# Designing a minibinder against the resolvase RusA

The site considered here on RusA, a prophage-encoded Holliday junction resolvase from Paracoccaceae, poses a mixed chemical problem. An alanine-rich helix and a proline-rich loop offer nonpolar surface and exposed backbone, while charged side chains line the edges. A binder has to cover the former while accommodating the latter.

Target sequence: MIVARIILPWPPSNLSPNGSQKGLRGKRASARAYKATCAAIMREKGRAVQKLPAGAVVERVTLTYCPPPRVRLNGYDFDNMGKRMKQGLDALAEAIGVDDGEWLELLQKRGERCRDGAVIVEIEVGE

Starting binder, 73 residues: MESKEVREAYRALIELVDEIAKEDGGFPADEVKSEIDKLLKDDGPYEGLLKASSLINRYAWELEEEEEEEEEQ

Here is the predicted structure of the unmutated complex.
Amino acid sequence: MIVARIILPWPPSNLSPNGSQKGLRGKRASARAYKATCAAIMREKGRAVQKLPAGAVVERVTLTYCPPPRVRLNGYDFDNMGKRMKQGLDALAEAIGVDDGEWLELLQKRGERCRDGAVIVEIEVGE
Amino acid sequence: MESKEVREAYRALIELVDEIAKEDGGFPADEVKSEIDKLLKDDGPYEGLLKASSLINRYAWELEEEEEEEEEQ
């Protein structure tokens, strides 16, 4: 059962390992800002992600990547995007109280392009 | 009143803008900070934070993309 659906901002390109020599501008600050922004979004009134009950099993977390207009269709791959999303997933793990090492599946999908870019996160919990 | 998480996110975004400006003297830090303030005021904490993050990325991505094109040529 899907228990949460969250829209997160497109992760900064300087969090990509493939661009590290050109992405040194504020990489640490970018990582902190992304995590803090995701955490705040997860706490927003009316859309709050709640800690799961003790013993709950996270069966699947789905990331749907909806790139902004300037990102080429071939300009991102799942390995790169997964690494760029690390701080967002850390914020999610903290919010639900289940470490990402305990999630049974992580599914990555390509979604429809949108003006600002987005990553849609859906959480499925077992019964 | 804004939550602690929203205030922390705001502070981190402002710090990011300052760090970018340290490395890129052409980065319009004051204008970007003013736009972030407006987004949070006009659109609220959820939509405002999404748009603020996207705004920083657009300014940084345009500069970063131009540098990558030069090196690939």

The binder began with helix 1 along the target's helix, and helix 3 against the loop around target Pro9. All structures and outcomes were computed, with each effect reflecting how a structure prediction rated the interface. Each variant was built on, and compared with, the best design so far.

## 1. Tyr46Asp

Binder Tyr46 hydrogen-bonded to the backbone of target Ile7 and packed against Ile41, Glu44 and Arg47. With aspartate, predicted binding was unchanged, and tyrosine stayed. Asp46 touched only target Glu44, which binder Ser3 and Val6 now also reached, perhaps compensating for the lost ring.

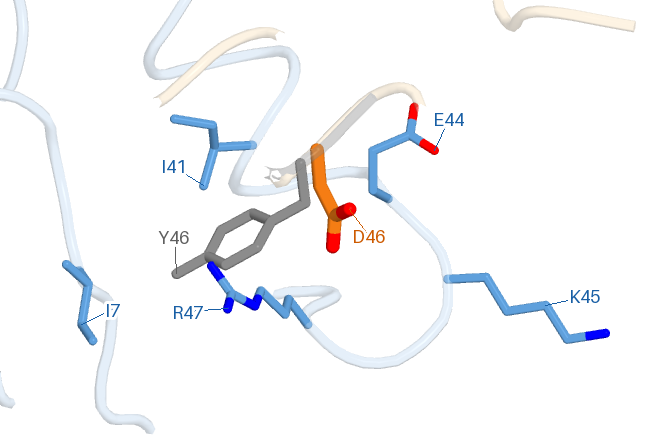
Tyr46Asp near target Ile7, Ile41, Glu44 and Arg47, with the old side chain gray, the new one orange and target residues blue. Only one of the repeated predictions is pictured each time, with dashes for its possible hydrogen bonds; the text follows the consensus of the predictions, so the two can differ.

## 2. Ser54Lys and Asn57His

Binder Ser54 rested against target Asp116, while Asn57 hydrogen-bonded to the target's Trp10 backbone and touched Pro12. Predicted affinity decreased sharply, and the pair was discarded. Lys54 barely reached Asp116 despite its complementary charge, and His57 kept Pro12 but lost the hydrogen bond. Either change could have been responsible.

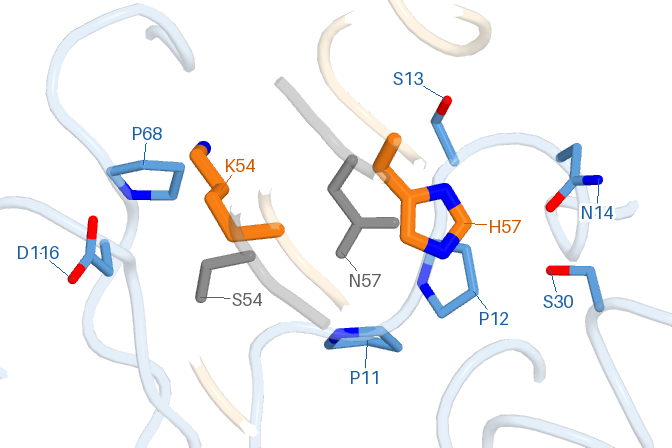
Ser54Lys and Asn57His beside target Pro12, Ser13 and Asp116.

## 3. Trp61Phe

Binder Trp61 only grazed target Pro12 and Ser13. Phenylalanine was predicted to be harmless but was not adopted. The pose shifted, Phe61 settled on target Pro12 and Asn14, and binder Glu19 paired with target Arg25, all without net benefit.

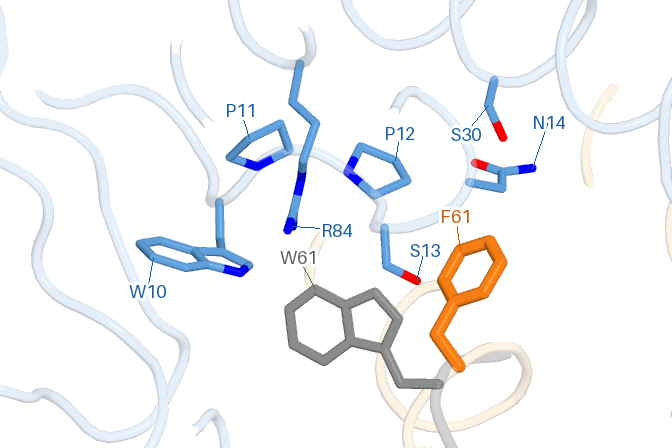
Trp61Phe near target Pro12, Ser13 and Asn14.

## 4. Ser53Gln and Trp61Asp

Binder Ser53 lay on target Pro9, and Trp61 skimmed Pro12 and Ser13. Replacing both left predicted binding unchanged, so neither was kept. Gln53 extended to target Tyr34, Asp61 hardly touched the target, and binder Tyr46 lost its hydrogen bond. Gains and losses may have cancelled.

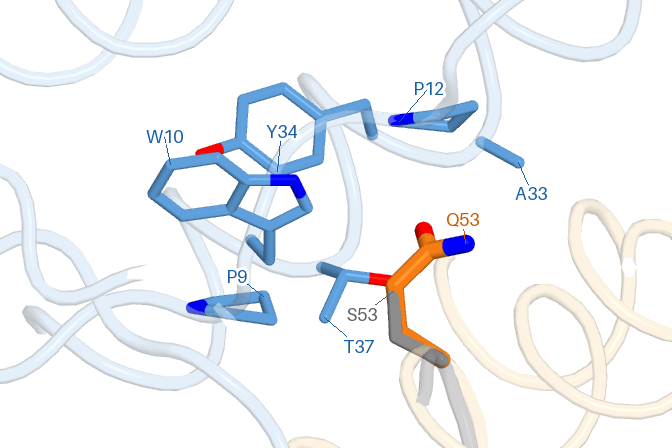
Ser53Gln beside target Pro9, Pro12 and Tyr34.

## 5. Leu50Val

Binder Leu50 covered a nonpolar patch formed by target Leu8, Pro9 and Ile41. Valine reduced predicted binding and was rejected. It retained only Ile41, perhaps giving up packing without allowing any compensating contact.

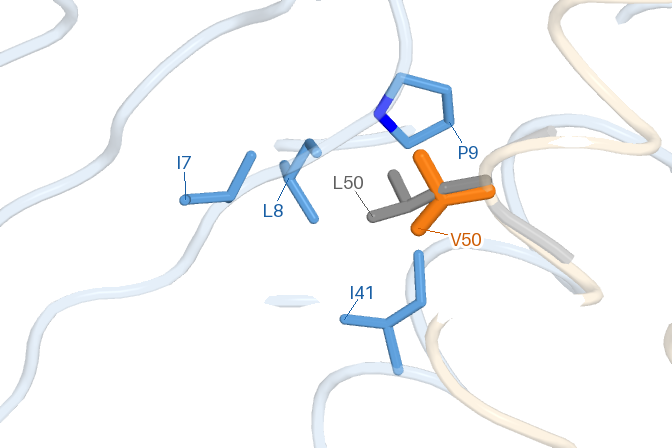
Leu50Val facing target Leu8, Pro9 and Ile41.

## 6. Leu16Lys and Glu68Phe

Binder Leu16 sat on target Ala29, Ser30 and Ala33, and Glu68 brushed target Lys22. The combination was predicted to be harmful and was dropped. Lys16 kept leucine's partners, and Phe68 met target Arg70. Adding positive charge and removing negative charge may have suited this arginine-rich surface poorly.

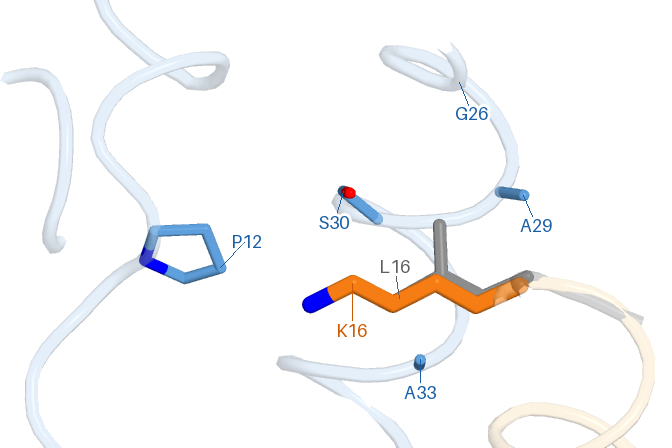
Leu16Lys over target Ala29, Ser30 and Ala33.

## 7. Leu50Ser

Binder Leu50, on target Leu8, Pro9 and Ile41, was next exchanged for serine. Predicted binding improved, making this the best design so far. Ser50 itself scarcely touched the target, but binder Asn57 gained hydrogen bonds to target Ser13, and binder Tyr46 traded target Ile7 and Ile41 for Ala40. Serine may have let helix 3 reseat in a way that valine did not.

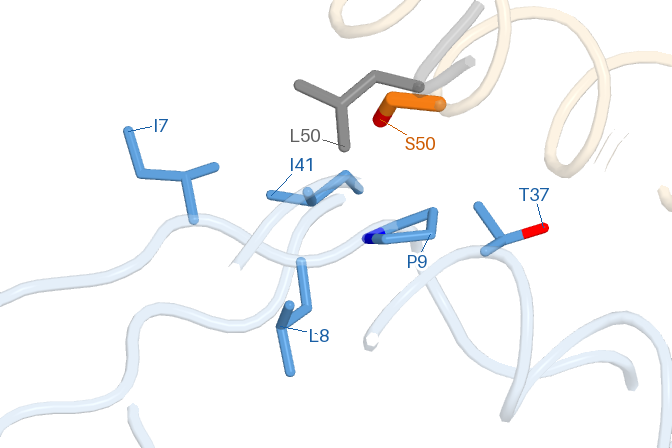
Leu50Ser near target Pro9, Thr37 and Ile41.

## 8. Leu49Gln

Binder Leu49 lightly touched target Thr37 and Ala40. Predicted affinity decreased with glutamine, so leucine remained. Gln49 still grazed Thr37, and so small a contact change hardly explains the loss.

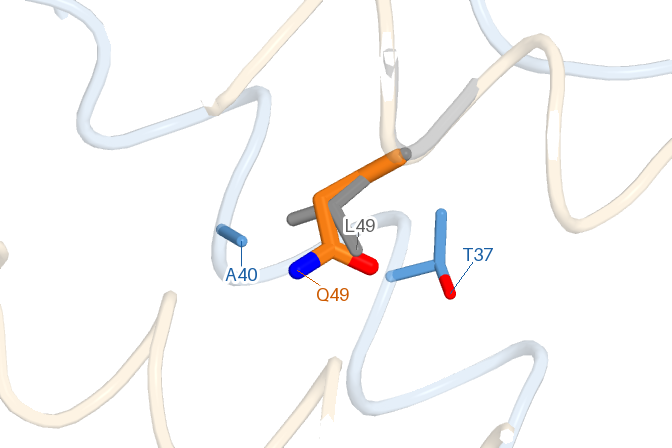
Leu49Gln opposite target Thr37 and Ala40.

## 9. Leu16Gln and Ser53Gln

Binder Leu16 packed against target Ala29, Ser30 and Ala33, and Ser53 against target Pro9. Together the glutamines increased predicted affinity, and both were carried forward.

Gln16 preserved the packing and added a hydrogen bond to Ser30, while Gln53 spread across target Pro9, Pro12 and Tyr34. Binder Glu19 formed a salt bridge with target Arg25 and binder Glu23 bonded to the target's Gly26 backbone, although binder Asn57 let go of target Pro12 and Ser13. Glutamine offers methylenes for packing and an uncharged polar tip, which plausibly suited this shallow surface. Neither substitution could be credited alone.

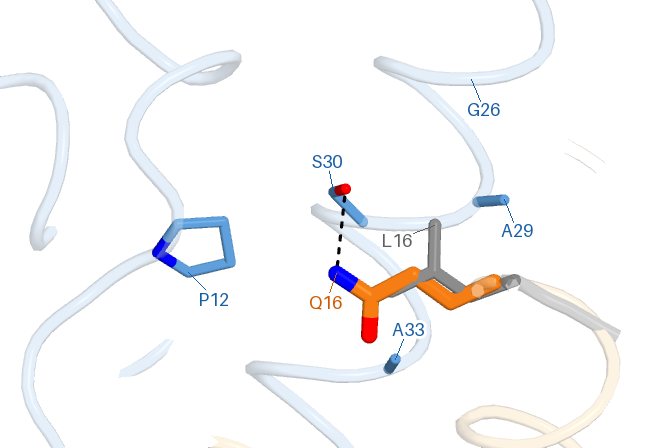
Leu16Gln against target Ala29, Ser30 and Ala33.

## 10. Ser50Phe

Binder Ser50 made only glancing contact with target Pro9, Thr37 and Ile41. Predicted binding was unchanged with phenylalanine, and serine stayed. The ring covered target Ile7, Leu8, Pro9, Ile41 and Ala118 to no advantage. Neither size nor hydrophobicity alone accounts for the results at this position.

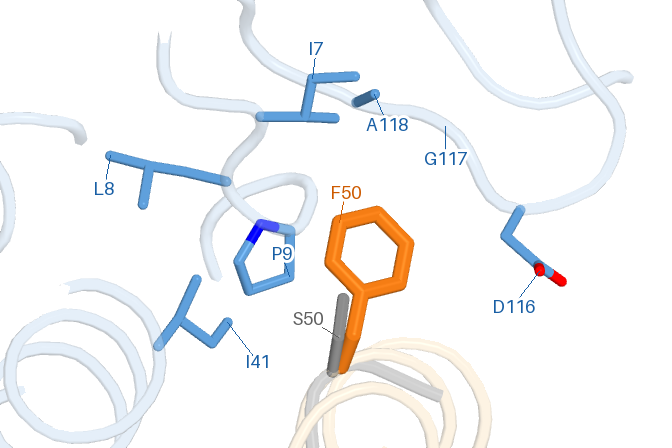
Ser50Phe among target Ile7, Leu8, Pro9, Ile41 and Ala118.

## 11. Ser54Ala

Binder Ser54 lay against target Asp116. Alanine was predicted to be harmless and was not retained. It made the same contact, suggesting that the hydroxyl contributed little.

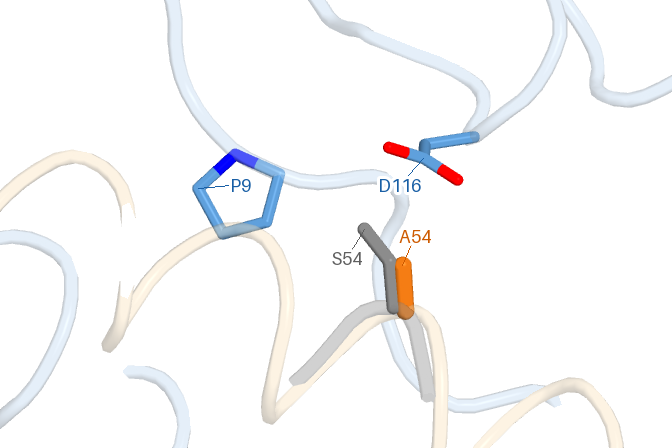
Ser54Ala beside target Pro9 and Asp116.

## 12. Ala12Tyr and Ser54Tyr

Binder Ala12 touched target Ala33, and Ser54 touched target Asp116. The two tyrosines reduced predicted binding and were discarded. Tyr12 additionally reached target Arg32 and Ala36, and Tyr54 reached Pro68. However, binder Glu19 and Arg58 lost their salt bridges, and binder Asn57 switched from target Trp10 to Ser13. One or both rings may have displaced the helices.

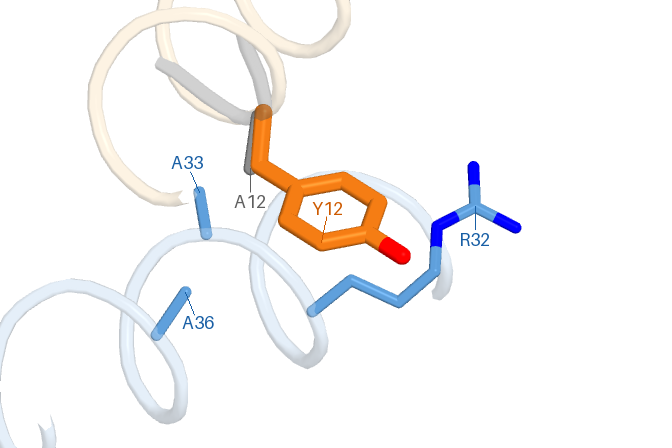
Ala12Tyr over target Arg32, Ala33 and Ala36.

## 13. Leu49Phe

Binder Leu49, just within reach of target Thr37 and Ala40, became phenylalanine. The substitution was predicted to be harmful and was rejected, even though the ring packed against both residues. Since glutamine also fared worse, leucine may have mattered for the binder's own helix packing.

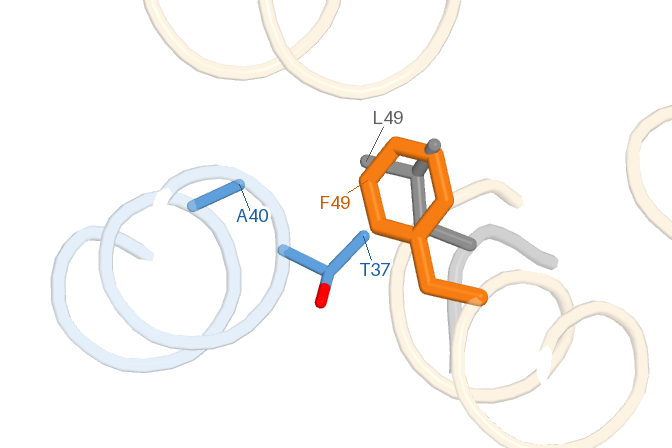
Leu49Phe next to target Thr37 and Ala40.

## 14. Ser54Ala and Glu69Ala

Binder Ser54 contacted target Asp116, and Glu69 formed a salt bridge with target Arg70. Two alanines left predicted affinity where it was, and neither was adopted. Ala54 kept its contact, while Ala69 touched target Arg72 instead. As Ser54Ala alone had been neutral, the Arg70 bridge appeared dispensable.

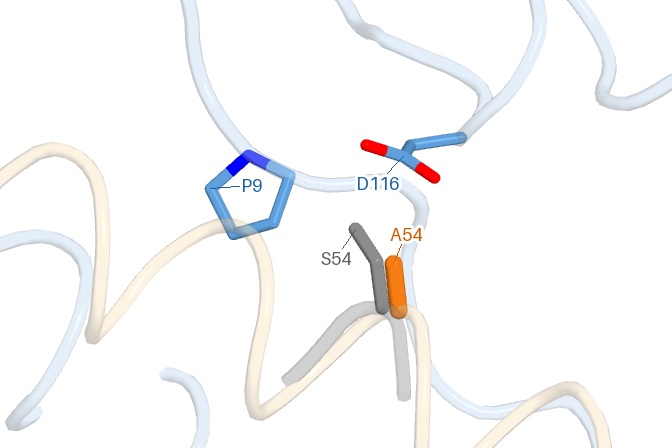
Ser54Ala near target Pro9 and Asp116.

## 15. Val6Ala and Trp61His

Binder Val6 grazed target Ala40, and Trp61 by now packed on target Pro12, Ser13 and Asn14. Predicted binding was reduced, and the pair was set aside. Ala6 still grazed Ala40, but His61 merely brushed Ser13. Lost ring packing may have mattered in this pose, though the valine change could also have contributed.

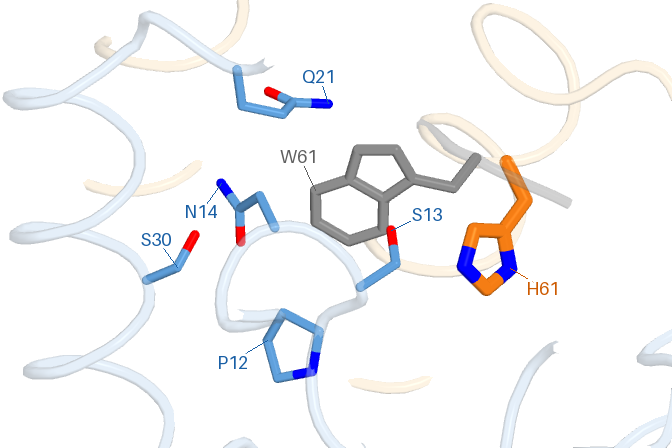
Trp61His alongside target Pro12, Ser13 and Asn14.

## 16. Arg11Asp and Gln53Ser

Binder Arg11 had no persistent target contact, whereas Gln53 spanned target Pro9, Pro12 and Tyr34. Predicted affinity decreased, so both stayed as they were. Asp11 remained out of contact, Ser53 reached only Pro9, and binder Asn57 exchanged the target's Trp10 backbone for that of Ser13. This was consistent with a useful Gln53, although Asp11 might have disturbed helix 1.

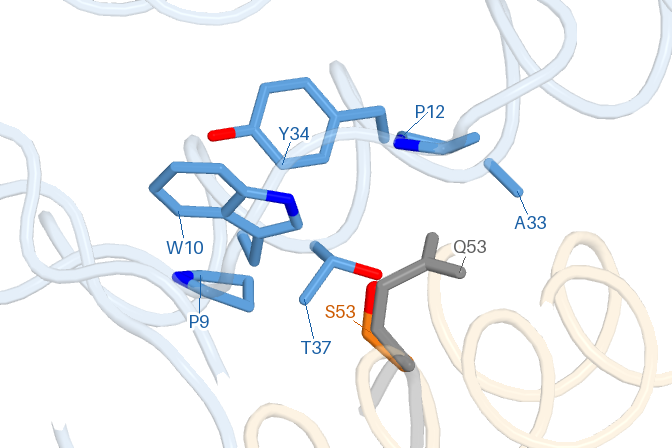
Gln53Ser facing target Pro9, Pro12 and Tyr34.

## 17. Gly25Pro

Binder Gly25 sat in a loop with no steady hold on the target. Proline was predicted to be harmless and was not kept. It made no lasting contact either, and binder Glu23 lost its hydrogen bond to target Gly26 without evident cost.

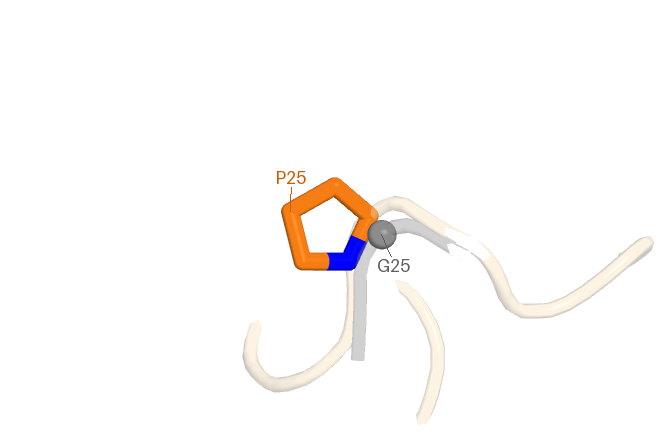
Gly25Pro, with no target residue close enough to be drawn.

## 18. Glu69Arg

Binder Glu69 was paired with target Arg70. Reversing its charge left predicted binding unchanged, and glutamate stayed. Arg69 barely met Arg70, probably because a flexible side chain near the helix end can avoid a like charge.

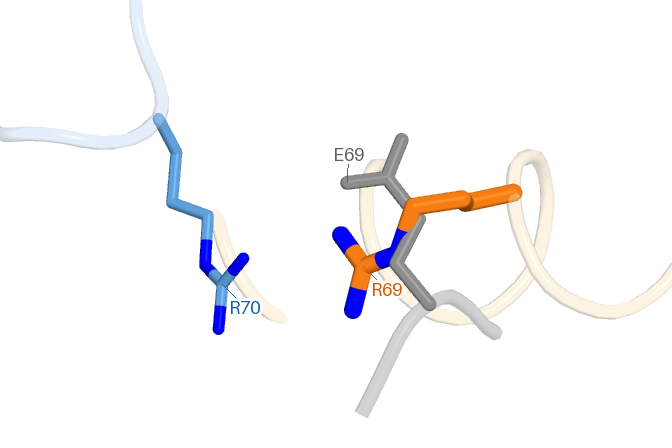
Glu69Arg near target Arg70, with the old binder laid onto the new pose.

## 19. Glu23Arg and Arg58Asn

Binder Glu23 touched target Gly23 and bonded to the Gly26 backbone, while Arg58 formed a salt bridge with target Asp116. Changing both was predicted to be harmful, and the variant was dropped. Arg23 lay against target Arg25, which lost its bridge to binder Glu19, and Asn58 made no steady contact. Poorer charge matching at either site could explain the result.

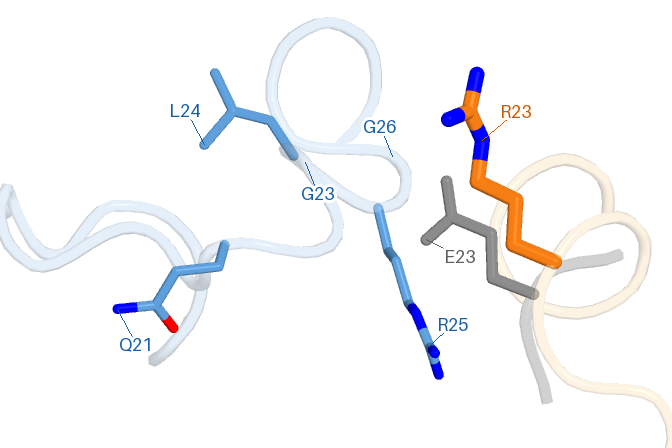
Glu23Arg near target Gly23, Arg25 and Gly26.

## The resulting design

The best design overall was variant 9, carrying Leu16Gln, Leu50Ser and Ser53Gln. Its predicted binding was greatly improved over the start, and its interface was modelled with confidence.

Final sequence: MESKEVREAYRALIEQVDEIAKEDGGFPADEVKSEIDKLLKDDGPYEGLSKAQSLINRYAWELEEEEEEEEEQ

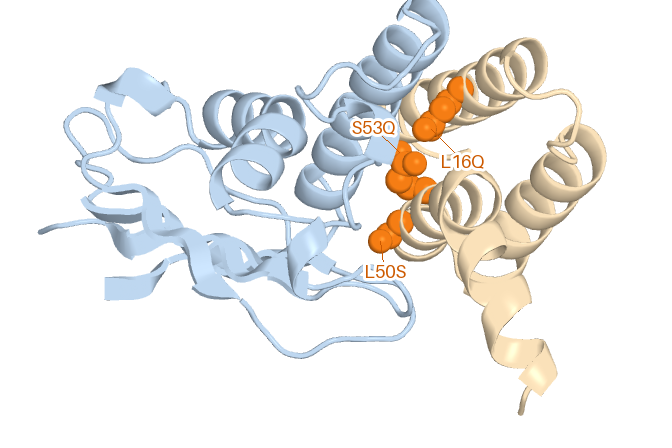
The final complex, with the target pale blue, the binder pale orange and side chains that differ from the start as orange spheres.

## What this target asks of a binder

On helix 1, the predictions favored glutamine at binder position 16, packing on the target helix and bonding to its Ser30, alongside a small Ala12 and acidic residues at 19 and 23 near target Arg25. On helix 3, they favored Gln53 across the target's prolines and Tyr34, Asn57 on the loop backbone, an aromatic Trp61, and a small residue at 54 with Arg58 facing target Asp116. These preferences rest largely on paired substitutions.

Single substitutions favored keeping Leu49 and placing serine at 50, where phenylalanine later did as well and valine was predicted to be harmful. Binder positions 25, 46 and 69 tolerated the changes tried.

The predictions argued, tentatively, against bulk at binder positions 12 and 54 and positive charge at 16 and 23. Extra nonpolar contact alone brought no predicted gain, whereas both advances came with new hydrogen bonds to the target.